Designing a minibinder against the toxin RelE

A leucine sits among polar and charged residues on a helix near the end of the target chain, offering a hydrophobic foothold on a surface rich in hydrogen-bonding groups. The target is the addiction module toxin RelE from the Patescibacteria group, and the sequence here may be one domain of it.

Target sequence: MDNHSEYKIYYYRNSRANRAPVLEYIQKISTKDRAKIAAYIILLRDCDGRLDEPYSRYILSGIRELRVEFARNKHRILYITVEGKKIILLHAFLKKTPKTPKQEITRALNNLSDYKVNKNLIEYEKEI

Starting design, a minibinder of 88 residues: MITNYLENDKTEELKEITIEEFKELVKEKLEDELGIEDYKIEEEEDDGLDYYQVSFDEEDEDRTVYAQAVNIDGKGLYVFIAIIKDED

Predicted structure:
Amino acid sequence: MDNHSEYKIYYYRNSRANRAPVLEYIQKISTKDRAKIAAYIILLRDCDGRLDEPYSRYILSGIRELRVEFARNKHRILYITVEGKKIILLHAFLKKTPKTPKQEITRALNNLSDYKVNKNLIEYEKEI
Amino acid sequence: MITNYLENDKTEELKEITIEEFKELVKEKLEDELGIEDYKIEEEEDDGLDYYQVSFDEEDEDRTVYAQAVNIDGKGLYVFIAIIKDED
Repeated sequence: MDNHSEYKIYYYRNSRANRAPVLEYIQKISTKDRAKIAAYIILLRDCDGRLDEPYSRYILSGIRELRVEFARNKHRILYITVEGKKIILLHAFLKKTPKTPKQEITRALNNLSDYKVNKNLIEYEKEI
Repeated sequence: MITNYLENDKTEELKEITIEEFKELVKEKLEDELGIEDYKIEEEEDDGLDYYQVSFDEEDEDRTVYAQAVNIDGKGLYVFIAIIKDED
């Protein structure tokens, strides 16, 4: 049984502003919501970036959506798995409508382009 | 990045282009191939990233168009175009 994957989680970091949008999203929510998101990120890592419905859904261009619910908050984290056993967290948002707004996907695609050119990352660190 | 505009395209390539090349690609993919002419190309900024985006006054219920070109500082514009058919 493999309790610790060789995969590593990273936050994408914006090349212009040097901000990590997923890290900032996580820092702005309640401690209980953060704990559940952390548990699902660890699950994603431990499954080598391979999760299926209902935990994750493919979107496009290699981007998948990690789905974390707590207290009716529907957190969505858009990520990719890349060569070298890296999982890159690109964008996060709170889903407020049944249909994901196009602009959230647009932001993830922009961030993916920035990542592919500049490769700016911060290693994910488990909190608590 | 230039990608297939047919159903559920999952392929992408990152490609540096000029704004005029982006406009030509958009015209080819939307107008010439799909007959879509009622779009705008707008300049946008998000989280410090400047980009061009194709926008519509009203989105199609049957499909979603992603067409954007991101200006990566000192590197040029990088394009993603995909037309994804929404599932019923």

The binder lays a sheet of four strands against the target helix that carries this leucine, Leu109, and also reaches the target's Leu60 and Arg16. However plausible they seem, all the structures and binding effects here are computed predictions, not measurements. Each step makes one change to the running best, which at first is the starting design.

1. What happens when Q53T shortens a glutamine on the binder's second strand? The design becomes far less likely to bind, by the model. Gln53 hydrogen bonds to the target's Gln103 and Thr106, whereas threonine only grazes Thr106. Nearby, the binder's Tyr51 loses its hold on those same residues, and its Leu49 leaves the target's Asn110. Threonine suits a strand, but it probably lacks the reach to maintain this polar network. The starting design remains the running best.

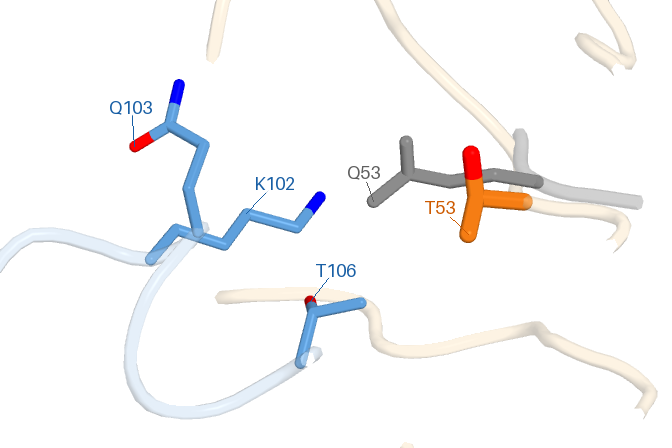
Close-up of Q53T with the target's Lys102, Gln103 and Thr106, showing the old side chain in gray, the new one in orange and target residues in blue. In every panel, a dashed line is a polar contact in that particular model; the text follows the consensus of the predictions, so the two can differ.

2. Does it matter if I84V removes a carbon from a side chain on the fourth strand? By the model, the design is about as likely to bind as before. Isoleucine and valine both rest against the target's Leu60. Both are branched and hydrophobic, and the smaller one apparently covers the leucine well enough. With nothing gained, Ile84 stays.

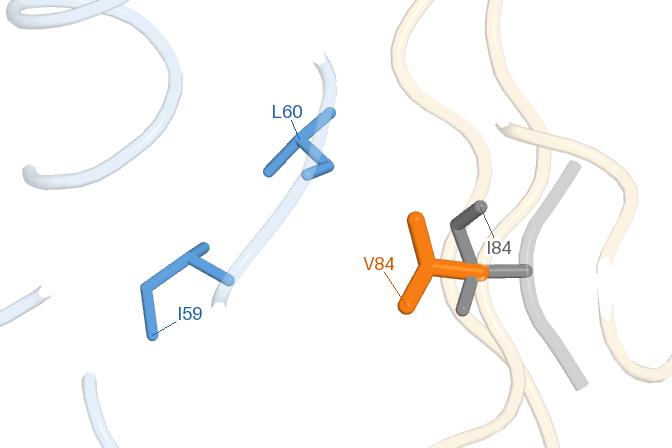
Close-up of I84V with the target's Ile59 and Leu60.

3. What comes of F80N, which trades an aromatic ring on the fourth strand for a small amide? The model finds this design more likely to bind. Phe80 lies against the target's Leu60, Ser61 and Leu109, while asparagine only brushes Ser61, Leu109 and Ser113.

The contacts also rearrange farther off. The binder's Asp46 gains a hydrogen bond to the target's Gln103, Asp47 replaces Asp46 in lying against the target's Arg107, and a backbone hydrogen bond to the target's Asn14 passes from Asp47 to Gly48. The binder's Gln53 loses its bond to Thr106. Removing the ring may let the sheet settle differently, though the contacts do not clearly explain the gain. F80N is carried into the running best.

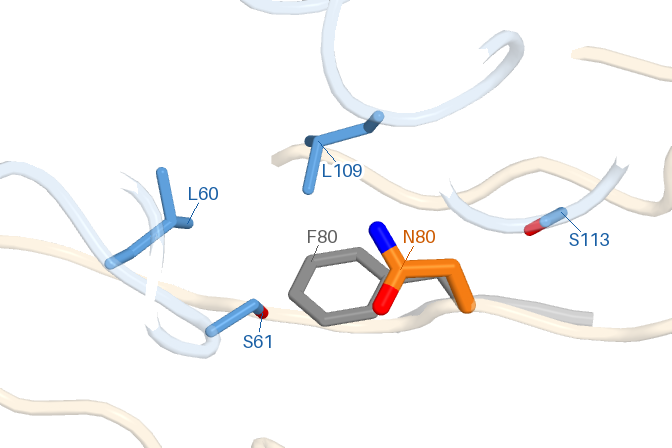
Close-up of F80N with the target's Leu60, Ser61, Leu109 and Ser113.

4. And if L49F puts a ring on the second strand? The design is more likely to bind, by the model. Leu49 touches the target's Asn110 and Asp114, and phenylalanine keeps both while extending to Asn111. A flat ring can lie across polar side chains, so broader coverage of the helix is a plausible reason.

The binder's Asn80 also settles against the target's Leu109. In exchange, the binder's Ile2, Gly48 and Tyr51 give up contacts with the target's Tyr58, Asn14 and Asn110, respectively. L49F joins F80N in the running best.

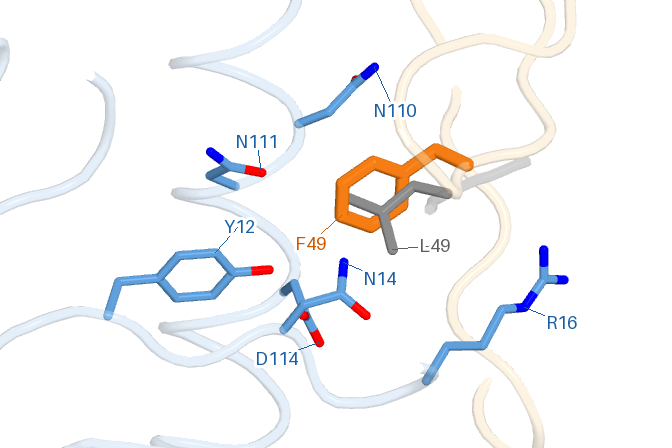
Close-up of L49F with the target's Tyr12, Asn14, Arg16, Asn110, Asn111 and Asp114.

5. How does I84V fare on the fourth strand now that the binder carries F80N and L49F? Its modelled chance of binding is essentially unchanged. Valine again meets the target's Leu60, just as isoleucine does. The same result in both settings suggests that the extra carbon contributes little, and the running best keeps Ile84.

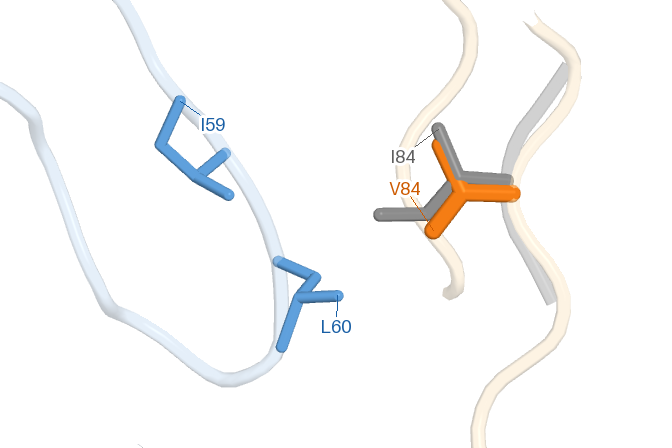
Close-up of I84V, made alongside F80N and L49F, with the target's Ile59 and Leu60.

6. What does Y78F do by taking the hydroxyl off a tyrosine on the fourth strand? The model rates the design neither more nor less likely to bind. Either ring lies against the target's Val117, whose hydrocarbon side chain offers a hydroxyl no partner. The ring appears to supply the contact by itself. Tyr78 is retained.

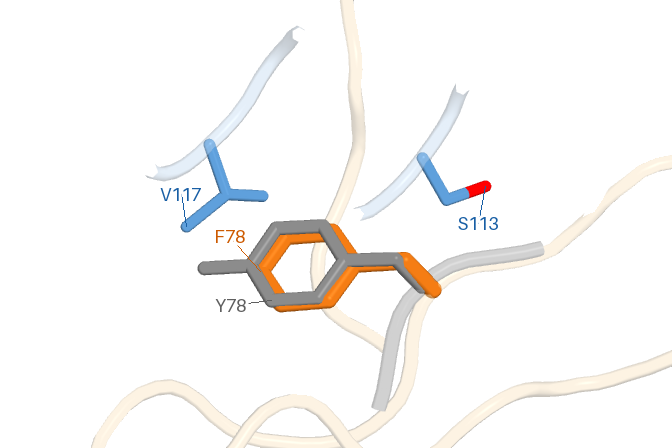
Close-up of Y78F with the target's Ser113 and Val117.

7. Suppose Y66I swaps a tyrosine on the third strand for a branched hydrocarbon: what follows? The design is less likely to bind, by the model. Tyr66 spans the target's Leu60, Lys102, Ile105 and Leu109, and isoleucine keeps all of these but Leu109.

Elsewhere the binder's Asp47 leaves the target's Arg107, Phe49 leaves Asn111, and Asp50 loses a salt bridge to Arg16. New contacts from the binder's Asp46, Gln53 and Val54 do not make up the difference. Hydrophobic character alone seems insufficient here, perhaps because the patch needs the length and flat shape of tyrosine. The change is dropped.

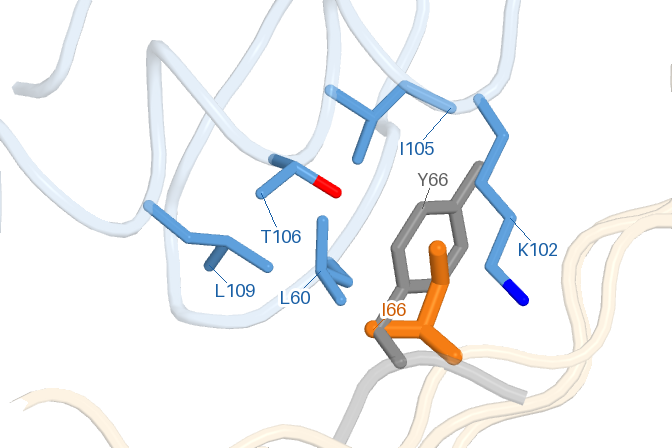
Close-up of Y66I with the target's Leu60, Lys102, Ile105, Thr106 and Leu109.

8. What is the effect of D50E, which lengthens an acid on the second strand while keeping its charge? By the model, binding becomes less likely. Asp50 forms a salt bridge with the target's Arg16, but glutamate finds no lasting partner on the target. The design is worse despite new contacts from the binder's Gln53, Val54 and Glu61 to the target's Thr106, Lys102 and Lys99, respectively. A salt bridge depends on placement as well as charge, and the extra methylene probably carries the carboxylate out of position. Asp50 stays.

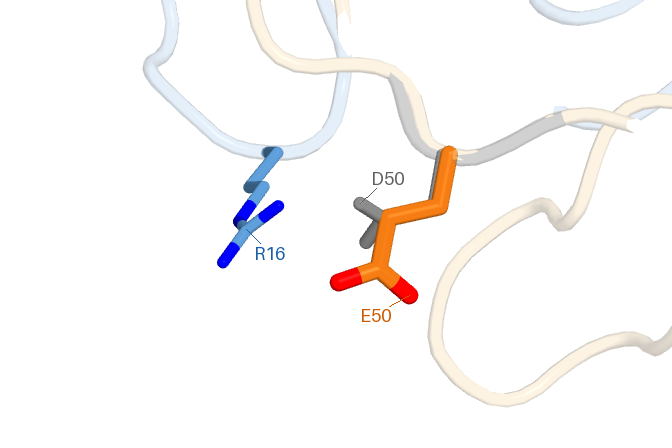
Close-up of D50E with the target's Arg16.

9. How does the design respond when L14H places a histidine in a binder loop? It is about as likely to bind as the running best, by the model. Leu14 leans on the target's Lys116. Histidine does too, and it also touches and hydrogen bonds to the target's Ser113. A hydrogen bond at the rim of an interface competes with water, which may be why this one brings no clear benefit. The running best keeps its leucine.

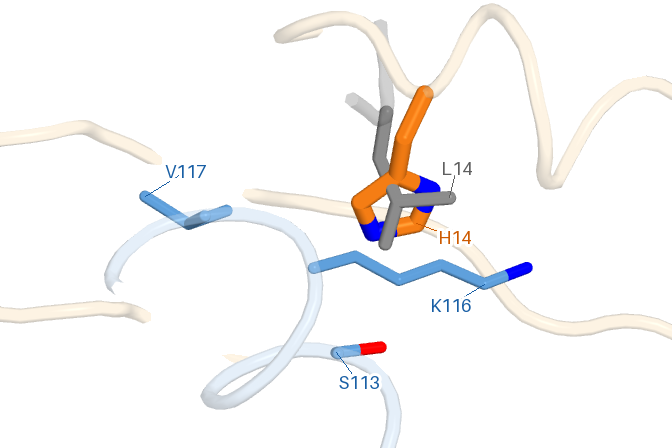
Close-up of L14H with the target's Ser113, Lys116 and Val117.

10. What about D46E, a longer acid on the first strand? The model makes this design less likely to bind. Asp46 hydrogen bonds to the target's Gln103 and forms a salt bridge with its Arg107. Glutamate preserves both and adds close contact with Gln103, while the binder's Asp47 switches from lying against Arg107 to forming a salt bridge with it. These contacts do not explain the loss, although a more flexible side chain may cost more to hold in place. The change is left behind.

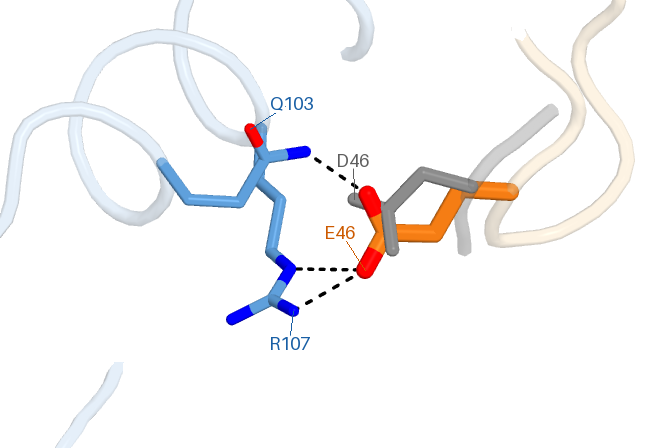
Close-up of D46E with the target's Gln103 and Arg107.

11. Where does Y66W lead, with a larger ring system on the third strand? To a design that is far less likely to bind, by the model. Tryptophan touches the target's Leu60, Lys102, Ile105 and Leu109, as tyrosine does, and adds Thr106, but the whole binder shifts on the target.

The binder's Ile72 picks up the target's Ser113, while Asp47, Phe49 and Asp50 lose their respective contacts with the target's Arg107, Asn111 and Arg16. The indole seems to fit only by displacing the sheet. Taken with the isoleucine result, this suggests a site sensitive to both size and shape. Tyr66 remains.

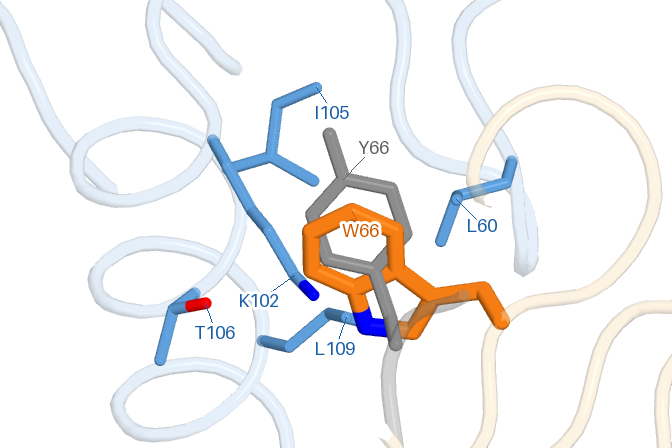
Close-up of Y66W with the target's Leu60, Lys102, Ile105, Thr106 and Leu109.

12. What results when V70L adds a carbon to a side chain on the third strand? Binding is less likely, according to the model. Valine and leucine both contact the target's Asn110, so the larger residue finds no new partner. Meanwhile the binder again loses the Asp47 contact with Arg107, the Phe49 contact with Asn111 and the Asp50 salt bridge to Arg16. Leucine may nudge the sheet away from the helix, and it also favors strands less than valine does. The running best keeps Val70.

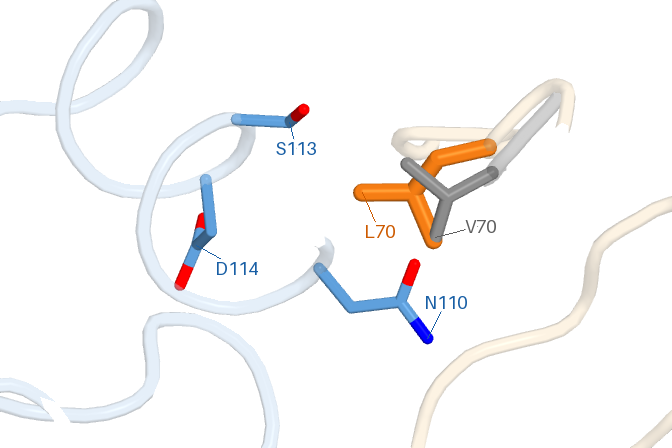
Close-up of V70L with the target's Asn110, Ser113 and Asp114.

13. How does Q68K play out, bringing a positive charge to the third strand? By the model, the design is far less likely to bind. Locally little seems different, since lysine, like glutamine, lies against the target's Leu109 and hydrogen bonds to its Asn110.

However, the binder's Phe49 leaves Asn111, Asp50 parts from Arg16, and Asn80 loses a hydrogen bond that it makes to the Leu109 backbone in the running best. The binder's Gln53 and Val54 gain hydrogen bonds without rescuing the design. A likely cost is burying a charge beside a leucine, on a helix that already carries lysines and an arginine. Gln68 stays.

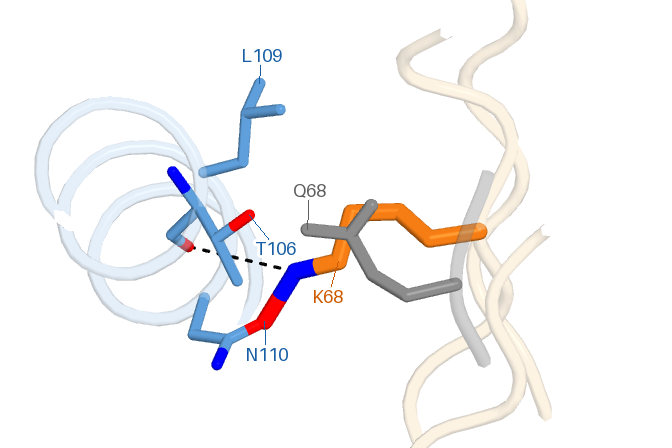
Close-up of Q68K with the target's Thr106, Leu109 and Asn110.

14. What if Y66S keeps a hydroxyl on the third strand but removes the ring? The model judges the design far less likely to bind. Where tyrosine covers the target's Leu60, Lys102, Ile105 and Leu109, serine makes only glancing contact with Thr106 and Leu109, probably leaving a gap over the hydrophobic patch. Isoleucine, tryptophan and serine all fall short, which points to a close fit for tyrosine, and it stays in the running best.

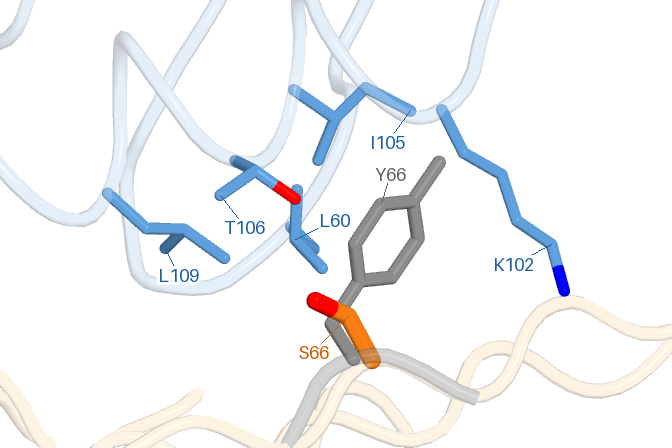
Close-up of Y66S with the target's Leu60, Lys102, Ile105, Thr106 and Leu109.

15. What happens when Q68L replaces the amide on the third strand with a hydrocarbon? The likelihood of binding holds about level, by the model. Leucine keeps glutamine's contact with the target's Leu109 and adds Thr106, but it cannot hydrogen bond to Asn110. The binder's Asn80 also loses its bond to the Leu109 backbone.

Hydrophobic contact may offset these losses. Since lysine keeps the Asn110 bond and fares much worse, being uncharged seems to matter more here than making that bond. The running best is unchanged.

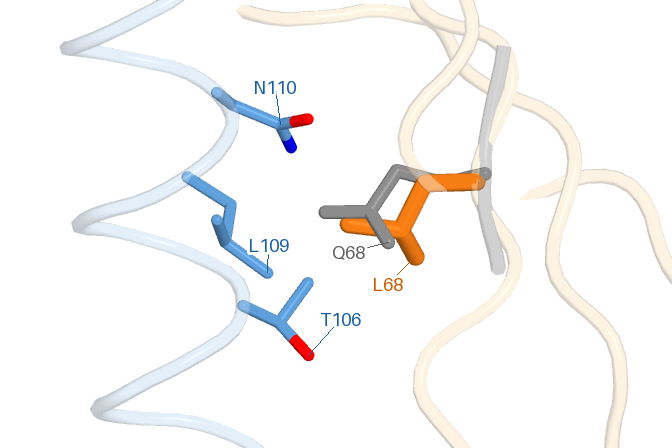
Close-up of Q68L with the target's Thr106, Leu109 and Asn110.

16. Does anything change when Y51F removes a hydroxyl from the second strand? The design is roughly as likely to bind as before, by the model. Both rings rest on the target's Thr106, and Tyr51 in the running best no longer makes the hydrogen bond to Gln103 seen at the start, so its hydroxyl apparently has little to do. New contacts from the binder's Asp46 and Asp86 to the target's Gln103 and Lys99 bring no clear gain. Tyr51 is kept.

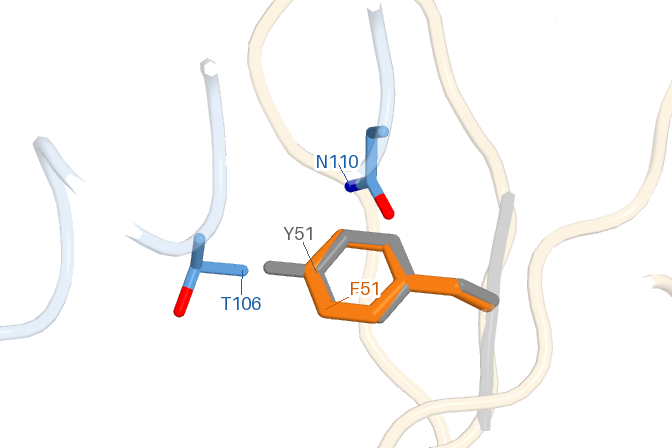
Close-up of Y51F with the target's Thr106 and Asn110.

The best design overall carries F80N and L49F. By the model, it is far more likely to bind than the starting design, and its interface is predicted with confidence.

Final design: MITNYLENDKTEELKEITIEEFKELVKEKLEDELGIEDYKIEEEEDDGFDYYQVSFDEEDEDRTVYAQAVNIDGKGLYVNIAIIKDED

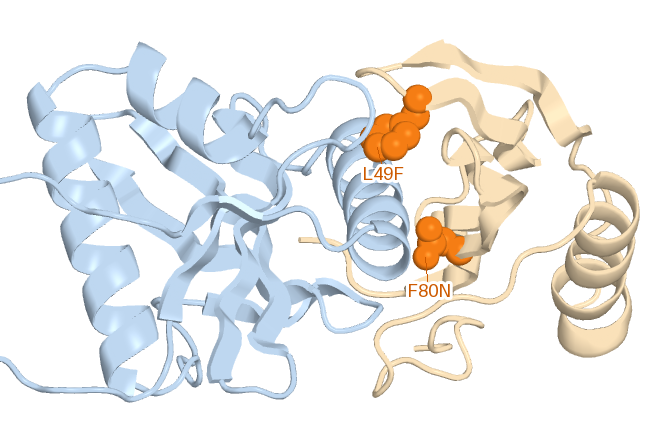
The whole final complex, with the target in pale blue, the binder in pale orange and the side chains that differ from the start as orange spheres.

What, then, does this target want? The predictions favor a sheet fitted closely along its helix, with the binder's Tyr66 covering the target's Leu60, Lys102, Ile105 and Leu109. Beside it they favor an uncharged glutamine or leucine at binder position 68 and a compact valine at 70. At 80 they prefer asparagine to phenylalanine, and in the final model it hydrogen bonds to the target's Ser113 and the Leu109 backbone. At 49 they prefer a phenylalanine spread over the target's Asn110, Asn111 and Asp114.

For the target's arginines, the predictions favor short acids, with Asp46 facing Arg107 and Asp50 facing Arg16. Glutamine is preferred to threonine at binder position 53, although that comparison is made only in the starting design and Gln53 has no steady contact in the final one. There is more freedom at 51 and 78, which take tyrosine or phenylalanine, at 84, which takes isoleucine or valine, and at 14, which takes leucine or histidine. What the predictions advise against is a positive charge at 68, a smaller or bulkier residue at 66, extra bulk at 70 and longer acids at 46 and 50, even where the replacement appears to keep the local contacts.